Scientist: The target is a Knr4/Smi1-like domain-containing protein from Blastopirellula marina: MRTSQSVIFFDRQKLVDLHNTVEKFGGLEPIDGENFTPMPESEVEAVEVGLGLRLPDPYRKFLLTFGACSPKEIVVYDPVLRLPSEISTSGKGNLAIFYGDESDVDDAYSIQRRIQVFSGRVPANLIPIADNGGGSQILLGISGEEAGKVYFWDLNNEPFDEEDYMEDYGMARPPEAMFENVYLIAQSFGDFLERLEVIDG

The starting design is an 87-residue minibinder: MKRLRRLLNALRQVEGMMIRALRYLKRGRLSPEKAVRFAELFIEAPFSDELVEELMEFFEEVLETGDEEEVREYFEELMEEYLEEAE

In silico complex, binder last:
Amino acid sequence: MRTSQSVIFFDRQKLVDLHNTVEKFGGLEPIDGENFTPMPESEVEAVEVGLGLRLPDPYRKFLLTFGACSPKEIVVYDPVLRLPSEISTSGKGNLAIFYGDESDVDDAYSIQRRIQVFSGRVPANLIPIADNGGGSQILLGISGEEAGKVYFWDLNNEPFDEEDYMEDYGMARPPEAMFENVYLIAQSFGDFLERLEVIDG
Amino acid sequence: MKRLRRLLNALRQVEGMMIRALRYLKRGRLSPEKAVRFAELFIEAPFSDELVEELMEFFEEVLETGDEEEVREYFEELMEEYLEEAE
């Protein structure tokens, strides 16, 4: 039978590691108001029920700790593979808003709402978890080979929908076209947070 | 019309970035100097060098006023110009 001491050590160490990582990129702040609004376990579970699967543990802990939030500073990330020069001259990306619960903020910051808005626009096994400040998305893999990995979804190069694709190319849109504007940026959510840094900072 | 759609999408993203930067500035969480450096990283492809210069000049001006509606009006007019040229 597991002792309560070993559970406490695990949970405390993971919380210390998360807060240390956040402090390295200058901290987080709530979207609105003075206090963070961590997602209740029941709300995280509701997201999981809707998806039919469990969220990766590092991201799940982030939601339970912070909820919808923003970096205090202007941050960039150094992706696993530099973004193409046509997208980013430095090869780095940016980040402005992490999604969370809809309870105390505009539902524009709600994970449930963002999953709904981007349904059919992003690959089915990726979900939006953050916004770059201008509408391009940070996606988290939830199943398949992409599970646990983090991606940048480039709004500027969003593939045409089925109708427009047929008009422009004269053929049905192939399934792989949904990945044309999707770039691997981290191997896990924890890895993604470690890649954040304050600009010039 | 693929090029035009891509350009208009990119302009809407820049509009969003500018409005967000102004809100951070008002809250004291961003200096004008950092806002300019972030914009330099954000405002690049697919824009021409001339358009990048115009966007940066406008952003520097609007950082002084903090007026979000001025940003929306600027981008509305700019996008209308591109749509009219496509006709």
């Amino acid at each position: 039978m597991r002792t309560s001491q070993s559970v406490i050590f695990f949970d405390r160490q993971k919380l210390v590691d998360l807060h240390n990582t956040v402090e390295k990129f200058g901290g987080l702040e709530p979207i609105d108001g003075e206090n963070f609004t961590p997602m209740p376990e029941s709300e995280v579970e509701a997201v999981e029920v809707g998806l039919g699967l469990r969220l990766p543990d590092p991201y799940r802990k982030f939601l339970l700790t912070f909820g919808a939030c923003s970096p205090k500073e202007i941050v960039v990330y150094d992706p696993v593979l530099r973004l193409p020069s046509e997208i980013s001259t430095s090869g780095k990306g940016n980040l402005a808003i992490f999604y969370g619960d809809e309870s105390d903020v505009d539902d524009a910051y709600s994970i449930q709402r963002r999953i709904q808005v981007f349904s059919g626009r992003v690959p089915a096994n990726l979900i939006p978890i953050a916004d770059n400040g201008g509408g391009s998305q940070i996606l988290l893999g939830i199943s398949g080979e992409e599970a646990g990995k983090v991606y940048f979804w480039d709004l500027n190069n969003e593939p045409f929908d089925e109708e427009d694709y047929m008009e422009d190319y004269g053929m049905a849109r192939p399934p792989e076209a949904m990945f044309e504007n999707v770039y691997l940026i981290a191997q896990s959510f924890g890895d993604f947070l470690e890649r954040l840094e304050v600009i010039d900072g | 019309m693929k090029r035009l759609r891509r350009l208009l999408n990119a302009l809407r993203q820049v509009e969003g970035m500018m409005i967000r930067a102004l809100r951070y500035l008002k809250r004291g969480r961003l200096s004008p100097e950092k806002a300019v450096r972030f914009a330099e990283l954000f405002i690049e492809a697919p824009f021409s060098d001339e358009l990048v210069e115009e966007l940066m000049e406008f952003f520097e001006e609007v950082l002084e006023t903090g007026d979000e509606e001025e940003v929306r009006e600027y981008f509305e007019e700019l996008m209308e110009e591109y749509l009219e040229e496509a006709e």

Where do they meet?

Colleague: The binder's first helix runs from the target's Phe160, past Asn156 and Gly134, to Ala96 and Ile74. The following loop and second helix also cover the target's Ile74 and reach its Ile199, Asn94 and the loop around Thr89. Every structure and binding outcome here is computed, not measured.

Scientist: The binder's Met17 and Arg20, in the first helix, hydrogen-bond to the target's Gly133 and Ala96 backbones respectively, while Leu41, in the second, grazes Ser90. Is binding lost with p.Met17Leu + p.Arg20Lys + p.Leu41Asp?

Colleague: No, a gain is predicted, and all three are carried forward. Leu17 makes little contact, Lys20 lies against the target's Ile74 and Ala96 and bonds to its Leu95 backbone, and Asp41 hydrogen-bonds to its Thr89 and Ser90. A carboxylate plausibly suits that hydroxyl-rich loop better than leucine, though its contribution isn't isolated.

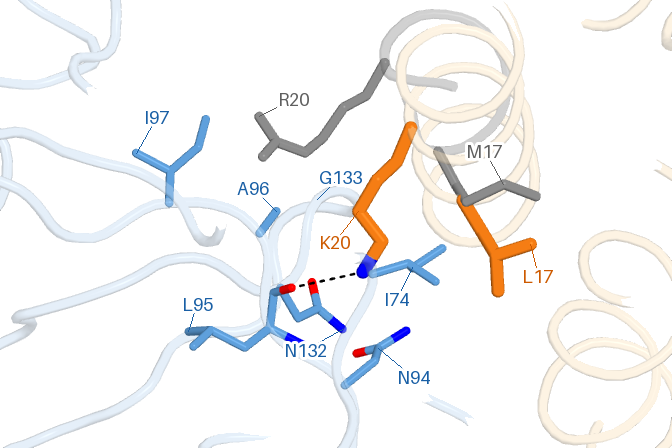
The replacements p.Met17Leu + p.Arg20Lys near the target's Ile74, Ala96 and Gly133, with old side chains gray, new ones orange and target residues blue. Dashes in these pictures mark polar contacts in a single prediction; the text goes by what most predictions agree on, which may be fewer bonds.

Scientist: Does p.Lys20His, at that lysine beside the target's Ile74 and Ala96, bring stronger binding than the best design so far?

Colleague: Yes, much stronger predicted binding results, so His20 stays. It touches both residues but gives up the bond to the target's Leu95. A compact ring may fit well here, but the contacts don't explain so large a gain.

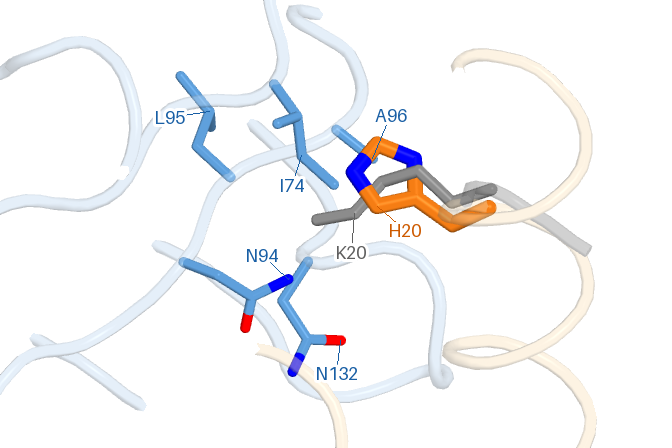
The replacement p.Lys20His beside the target's Ile74, Leu95 and Ala96.

Scientist: The backbone of the binder's Ala10, in the first helix, hydrogen-bonds to the target's Asn156. Which way does affinity move with p.Ala10Gly?

Colleague: Nowhere; predicted affinity stays about level, and alanine remains. Glycine only brushes that asparagine, suggesting that the methyl group and the bond add little.

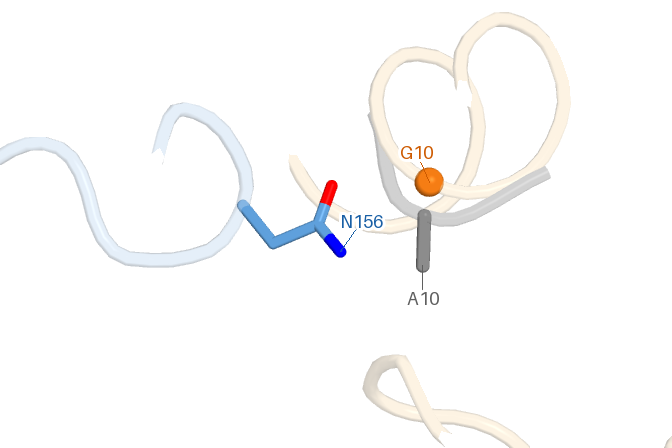
The replacement p.Ala10Gly beside the target's Asn156.

Scientist: The binder's His20 and Tyr24 touch the target's Ile74, with Tyr24 also bonding to the Pro71 backbone. Its second-helix Phe42 rests on the target's Val76, Ser88 and Lys92 through Asn94. Is binding lost with p.His20Tyr + p.Tyr24Phe + p.Phe42Arg?

Colleague: Yes, predicted binding declines sharply. Tyr20 adds a bond to the target's Leu95, but Phe24 lacks the hydroxyl that reached Pro71, and Arg42 contacts only Asn94. Either loss could contribute.

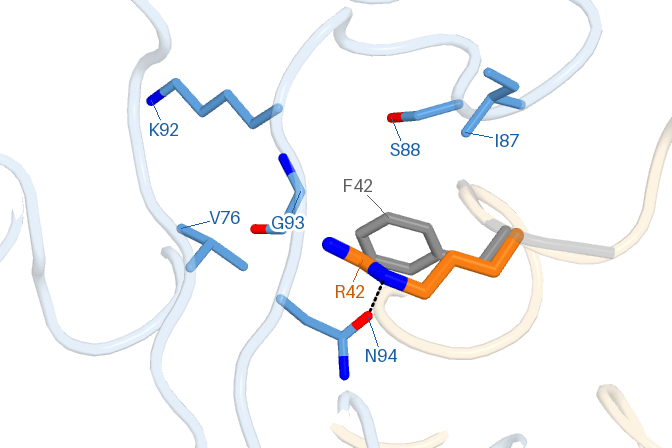
The replacement p.Phe42Arg among the target's Val76, Ser88 and Asn94.

Scientist: The binder's Lys2 forms a salt bridge with the target's Asp168, Lys34 touches its Asp200, and Asp41 and Phe42 hold its Thr89 loop. Does p.Lys2Leu + p.Lys34Val + p.Asp41His + p.Phe42Ser strengthen binding?

Colleague: No, modelled binding weakens greatly. Leu2 loses the salt bridge, and Val34 shifts to the target's Gly201. His41 bonds to the target's Ser90 but not Thr89, and Ser42 trades broad packing for a bond to Asn94. A looser hold on that loop is one likely cause.

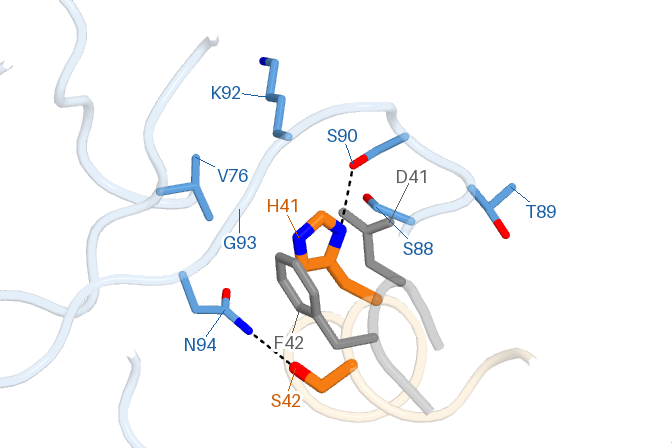
The replacements p.Asp41His + p.Phe42Ser near the target's Thr89, Ser90 and Asn94.

Scientist: Returning to the binder's Ala10 and its bond to the target's Asn156, where does affinity go with p.Ala10His?

Colleague: It stays put in the prediction, so alanine is retained. Histidine both touches and hydrogen-bonds to that asparagine, to no evident benefit.

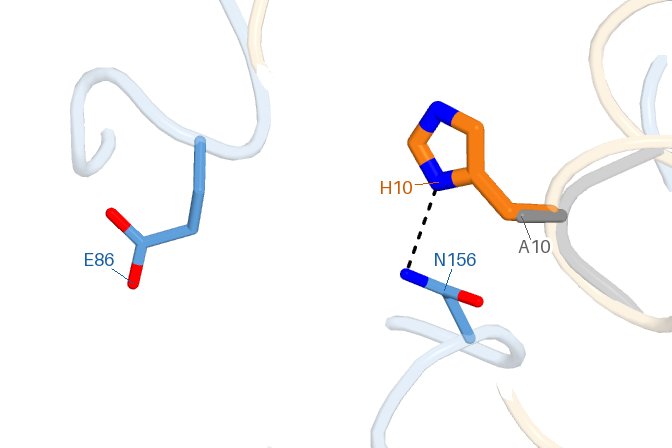
The replacement p.Ala10His with the target's Glu86 and Asn156.

Scientist: The binder's Lys34, in the second helix, leans on the target's Asp200. Is binding lost with p.Lys34Met?

Colleague: No, it's predicted to be preserved, though the replacement isn't kept. Methionine touches the target's Ile199 and Asp200, so a positive charge seems optional here.

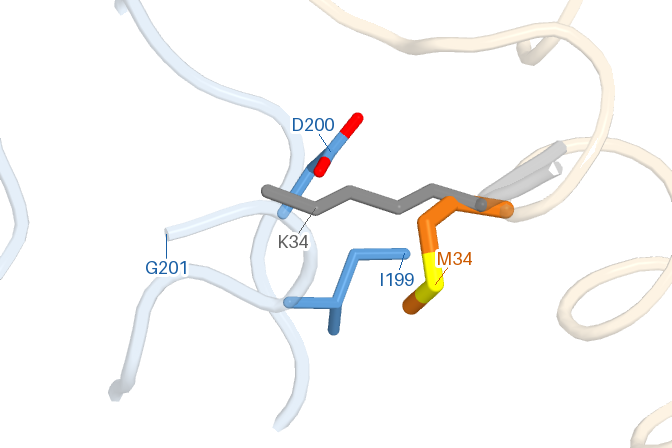
The replacement p.Lys34Met beside the target's Ile199 and Asp200.

Scientist: Early in the first helix, the binder's Arg5 lies against the target's Phe160. Does p.Arg5Lys give stronger binding?

Colleague: No; computed binding roughly matches the best design so far, which stands. Lysine finds no lasting partner, suggesting that this contact carries little weight.

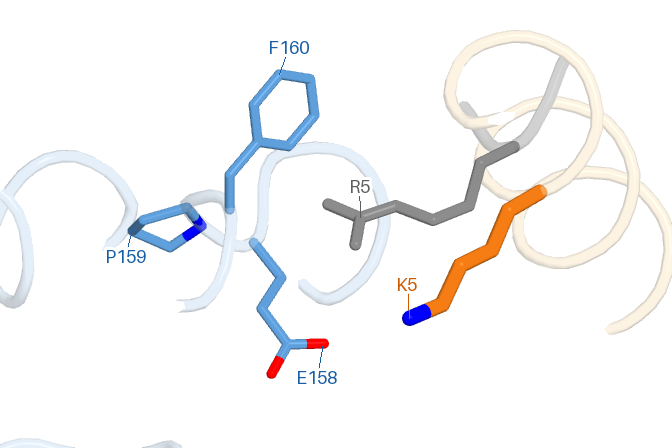
The replacement p.Arg5Lys near the target's Phe160.

Scientist: The binder's Arg5, Tyr24 and Asp41 meet the target's Phe160, Pro71 and Thr89 loop respectively. Which direction does affinity take with p.Arg5Phe + p.Tyr24Phe + p.Asp41Ala?

Colleague: Steeply downward, as modelled. Phe5 has no stable contact, Phe24 loses the bond to the target's Pro71, and Ala41 keeps only a backbone bond to Thr89. Since the contact at binder position 5 looks dispensable, the missing hydrogen bonds are the likelier cause.

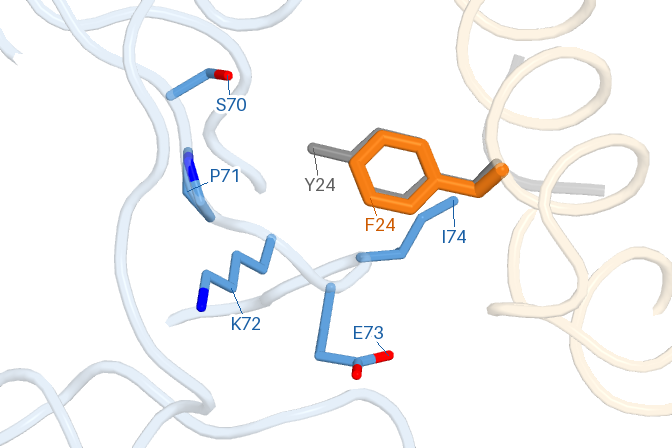
The replacement p.Tyr24Phe beside the target's Ser70 through Ile74.

Scientist: The binder's Arg29, in the loop between the helices, pairs with the target's Glu73, while Arg5 and Tyr24 sit as before. Is binding lost with p.Arg5Ile + p.Tyr24Lys + p.Arg29Leu?

Colleague: Yes, a large decline is predicted. Ile5 disengages and Leu29 loses the salt bridge. Lys24 pairs with the target's Glu29 and bonds to its Ser70, Pro71 and Lys72, but these polar contacts apparently cannot make up for the ring and arginines removed.

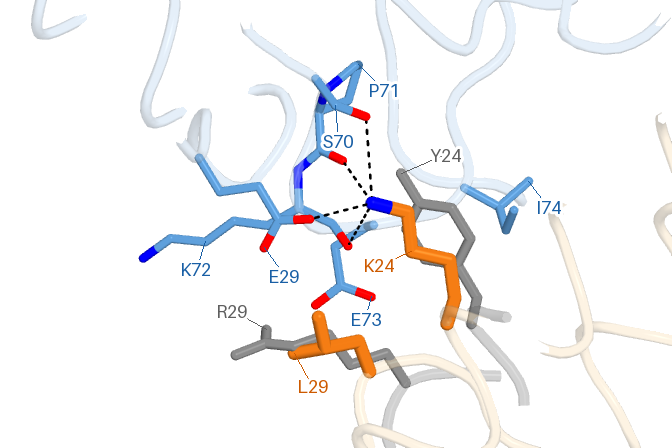
The replacements p.Tyr24Lys + p.Arg29Leu near the target's Glu29, Pro71 and Glu73.

Scientist: The binder's Ala10, Arg29 and Leu30 contact the target's Asn156, Glu73 and Ile74 respectively. Does p.Ala10Val + p.Arg29Ala + p.Leu30Val bring stronger binding?

Colleague: No, predicted binding is far weaker. Both valines keep their positions' partners, but Ala29 loses the salt bridge. The binder's His20 also leaves the target's Ile74, and Phe42 leaves Val76 and Lys92, so shortening the loop's side chains may unsettle the wider interface.

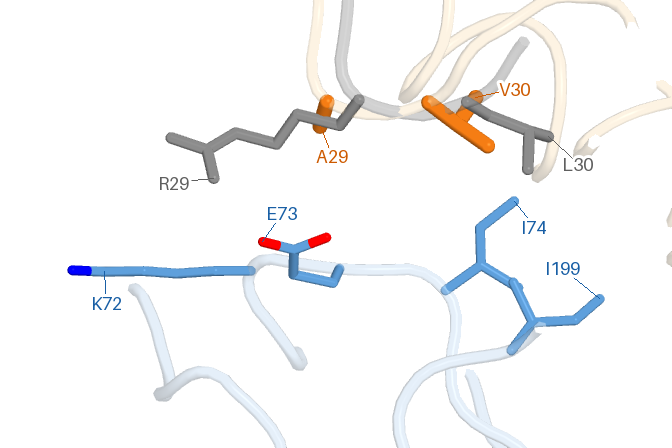
The replacements p.Arg29Ala + p.Leu30Val near the target's Glu73, Ile74 and Ile199.

Scientist: The binder's Lys2 pairs with the target's Asp168, and Asn9 skims its Asn156. After the second helix, the binder's Ala45 grazes the target's Glu86, while Pro46 has no regular partner. Which way does affinity move with p.Lys2Arg + p.Asn9Lys + p.Ala45Lys + p.Pro46Lys?

Colleague: Upward in the prediction, and all four are carried forward. Arg2 keeps the salt bridge, Lys9 forms another with the target's Glu158, Lys45 touches its Ser85, and Lys46 bonds to its Glu86 backbone. Added positive charge probably suits these acidic surroundings, though no single replacement can take the credit.

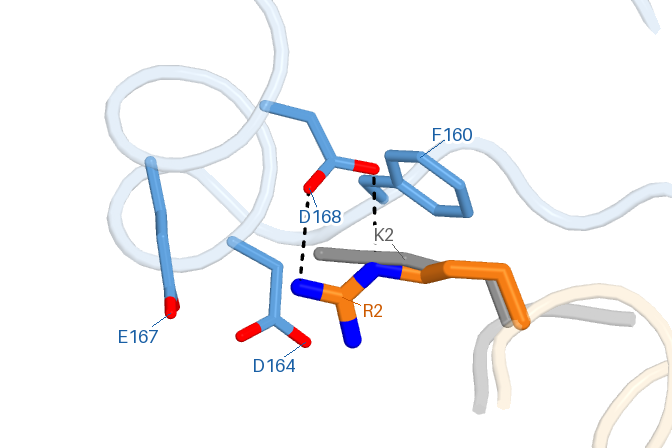
The replacement p.Lys2Arg beside the target's Phe160, Asp164 and Asp168.

Scientist: The binder's Tyr24 still bonds to the target's Pro71, Arg29 now engages its Glu29 and Lys72, and Arg37 just reaches its Asp200. Is binding lost with p.Tyr24His + p.Arg29Phe + p.Arg37Tyr?

Colleague: Yes, computed binding falls a long way. This variant can't be placed reliably on the target, so there are no trustworthy contacts to explain the fall.

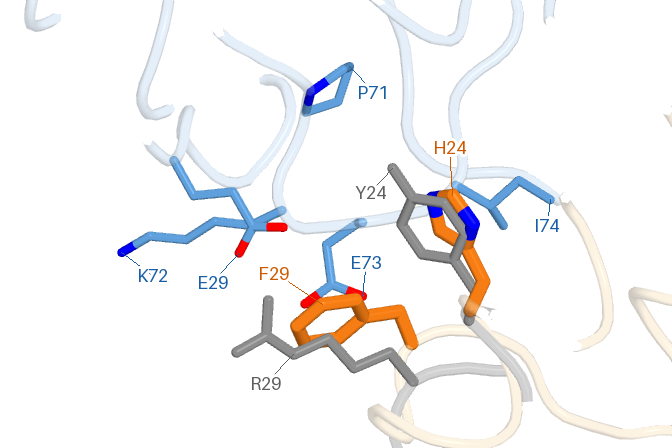
The replacements p.Tyr24His + p.Arg29Phe, laid onto the earlier design's pose, near the target's Glu29, Pro71 and Lys72.

Scientist: The binder's Arg2 and Lys9 pair with the target's Asp168 and Glu158, Ala10 bonds to its Asn156, and His20 touches its Ile74 and Ala96. Does p.Arg2Lys + p.Lys9Asn + p.Ala10Ser + p.His20Phe improve on the best design so far?

Colleague: No, binding is expected to weaken. Lys2 and Asn9 exchange their salt bridges for hydrogen bonds to the target's Tyr169 and Leu155. Ser10 adds a bond to its Asn156, and Phe20 keeps histidine's neighbors. The lost charge pairs may be responsible, but so may the different ring.

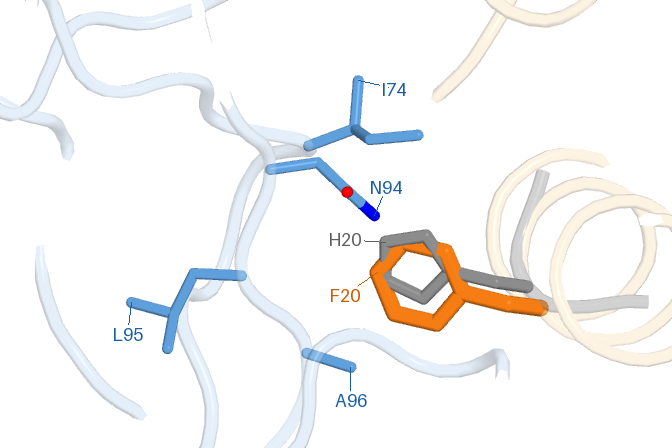
The replacement p.His20Phe beside the target's Ile74 and Ala96.

Scientist: Besides bonding to the target's Pro71, the binder's Tyr24 lies along the target's Lys72, Glu73 and Ile74. Where does affinity go with p.Tyr24His alone?

Colleague: Downward, by prediction. Histidine still touches the target's Glu73 and Ile74 but bonds to the Lys72 backbone instead. It is probably too short to reproduce tyrosine's bond.

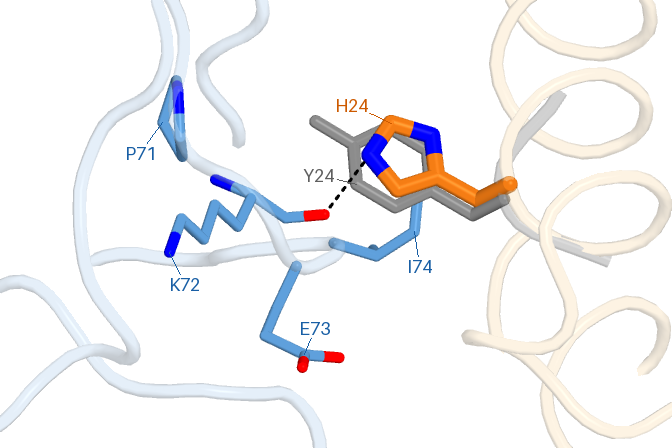
The replacement p.Tyr24His beside the target's Pro71 through Ile74.

Scientist: The binder's Gln13, in the first helix, touches the target's Gly134 and bonds to its Ser136; Ala10 and Phe42 sit as before. Is binding lost with p.Ala10Gly + p.Gln13Glu + p.Phe42Met?

Colleague: No, modelled binding is preserved, and the best design so far is unchanged. Gly10 keeps the bond to the target's Asn156, Glu13 adds one to Asn132, and Met42 covers Ser88 and Asn94. Methionine may supply enough nonpolar bulk to stand in for the ring.

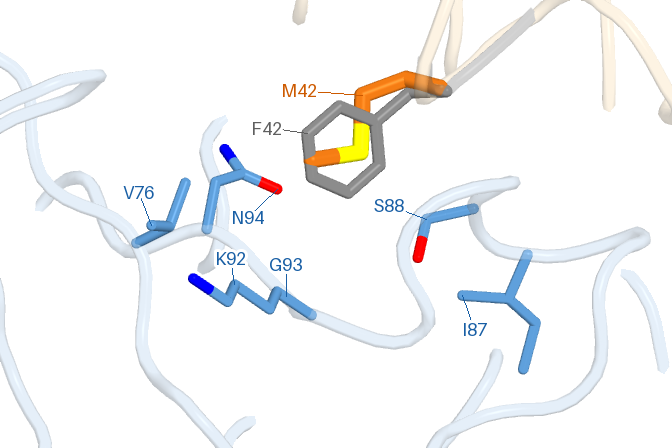
The replacement p.Phe42Met among the target's Val76, Ser88 and Asn94.

Scientist: Does p.Gln13Glu alone, at that contact with the target's Gly134 and Ser136, bring stronger binding?

Colleague: No; predicted binding is about equal, so glutamine stays. Glutamate adds bonds to the target's Asn132 and Asn156 but sits near its Asp154, where repulsion may cancel the benefit.

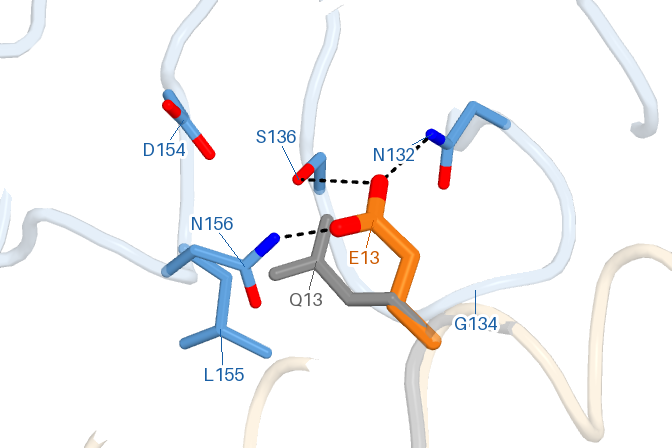
The replacement p.Gln13Glu among the target's Asn132, Ser136, Asp154 and Asn156.

Scientist: Take the binder's Tyr24 again, bonded to the target's Pro71 backbone. Which way does affinity move with p.Tyr24Phe alone?

Colleague: Downward, the prediction says. The ring still lies along the target's Lys72 through Ile74, but the hydrogen bond is gone, which suggests that the hydroxyl itself matters.

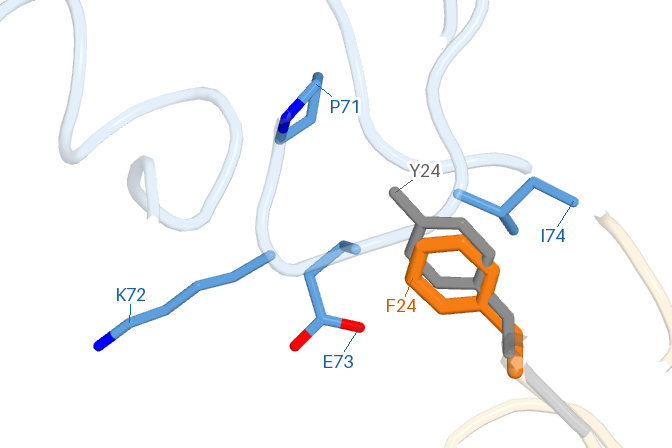
The replacement p.Tyr24Phe beside the target's Pro71 through Ile74.

Scientist: Which design is best overall?

Colleague: The one carrying p.Lys2Arg + p.Asn9Lys + p.Met17Leu + p.Arg20His + p.Leu41Asp + p.Ala45Lys + p.Pro46Lys: MRRLRRLLKALRQVEGLMIHALRYLKRGRLSPEKAVRFAEDFIEKKFSDELVEELMEFFEEVLETGDEEEVREYFEELMEEYLEEAE

Its interface is modelled with confidence, and its predicted binding is far better than the starting design's.

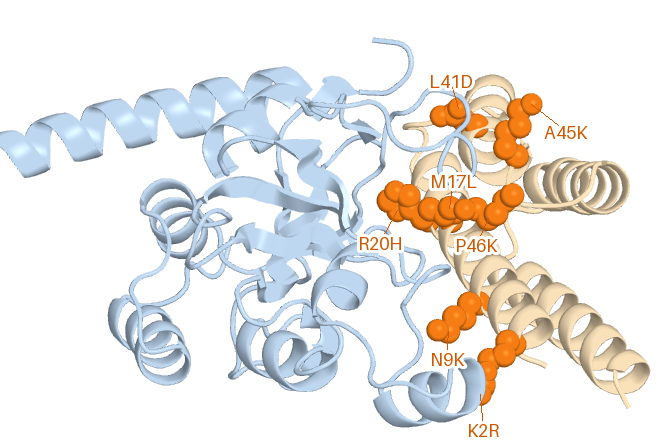
The whole final complex, with the target pale blue, the binder pale orange and side chains that differ from the start as orange spheres.

Scientist: So what does this target want from a binder?

Colleague: Around the target's Ile74, the predictions favor histidine over lysine at binder position 20, and tyrosine at 24 for both its ring and its hydroxyl. The binder's Leu30 and Phe38 add nonpolar contact there. At the target's Thr89 loop, they favor a hydrogen-bonding aspartate at binder position 41 beside a bulky nonpolar residue at 42. They also favor arginine at binder position 29 and positive side chains at 2, 9, 45 and 46, near acidic parts of the target. Except at 20 and 24, these preferences rest on combined replacements.

Binder positions 5, 10, 13 and 34 tolerate the single replacements tried, and extra contacts there bring no predicted gain. The predictions argue against replacing the binder's Tyr24, even with phenylalanine, and against combinations that remove its Arg29 or Asp41 or put a polar residue in place of Phe42.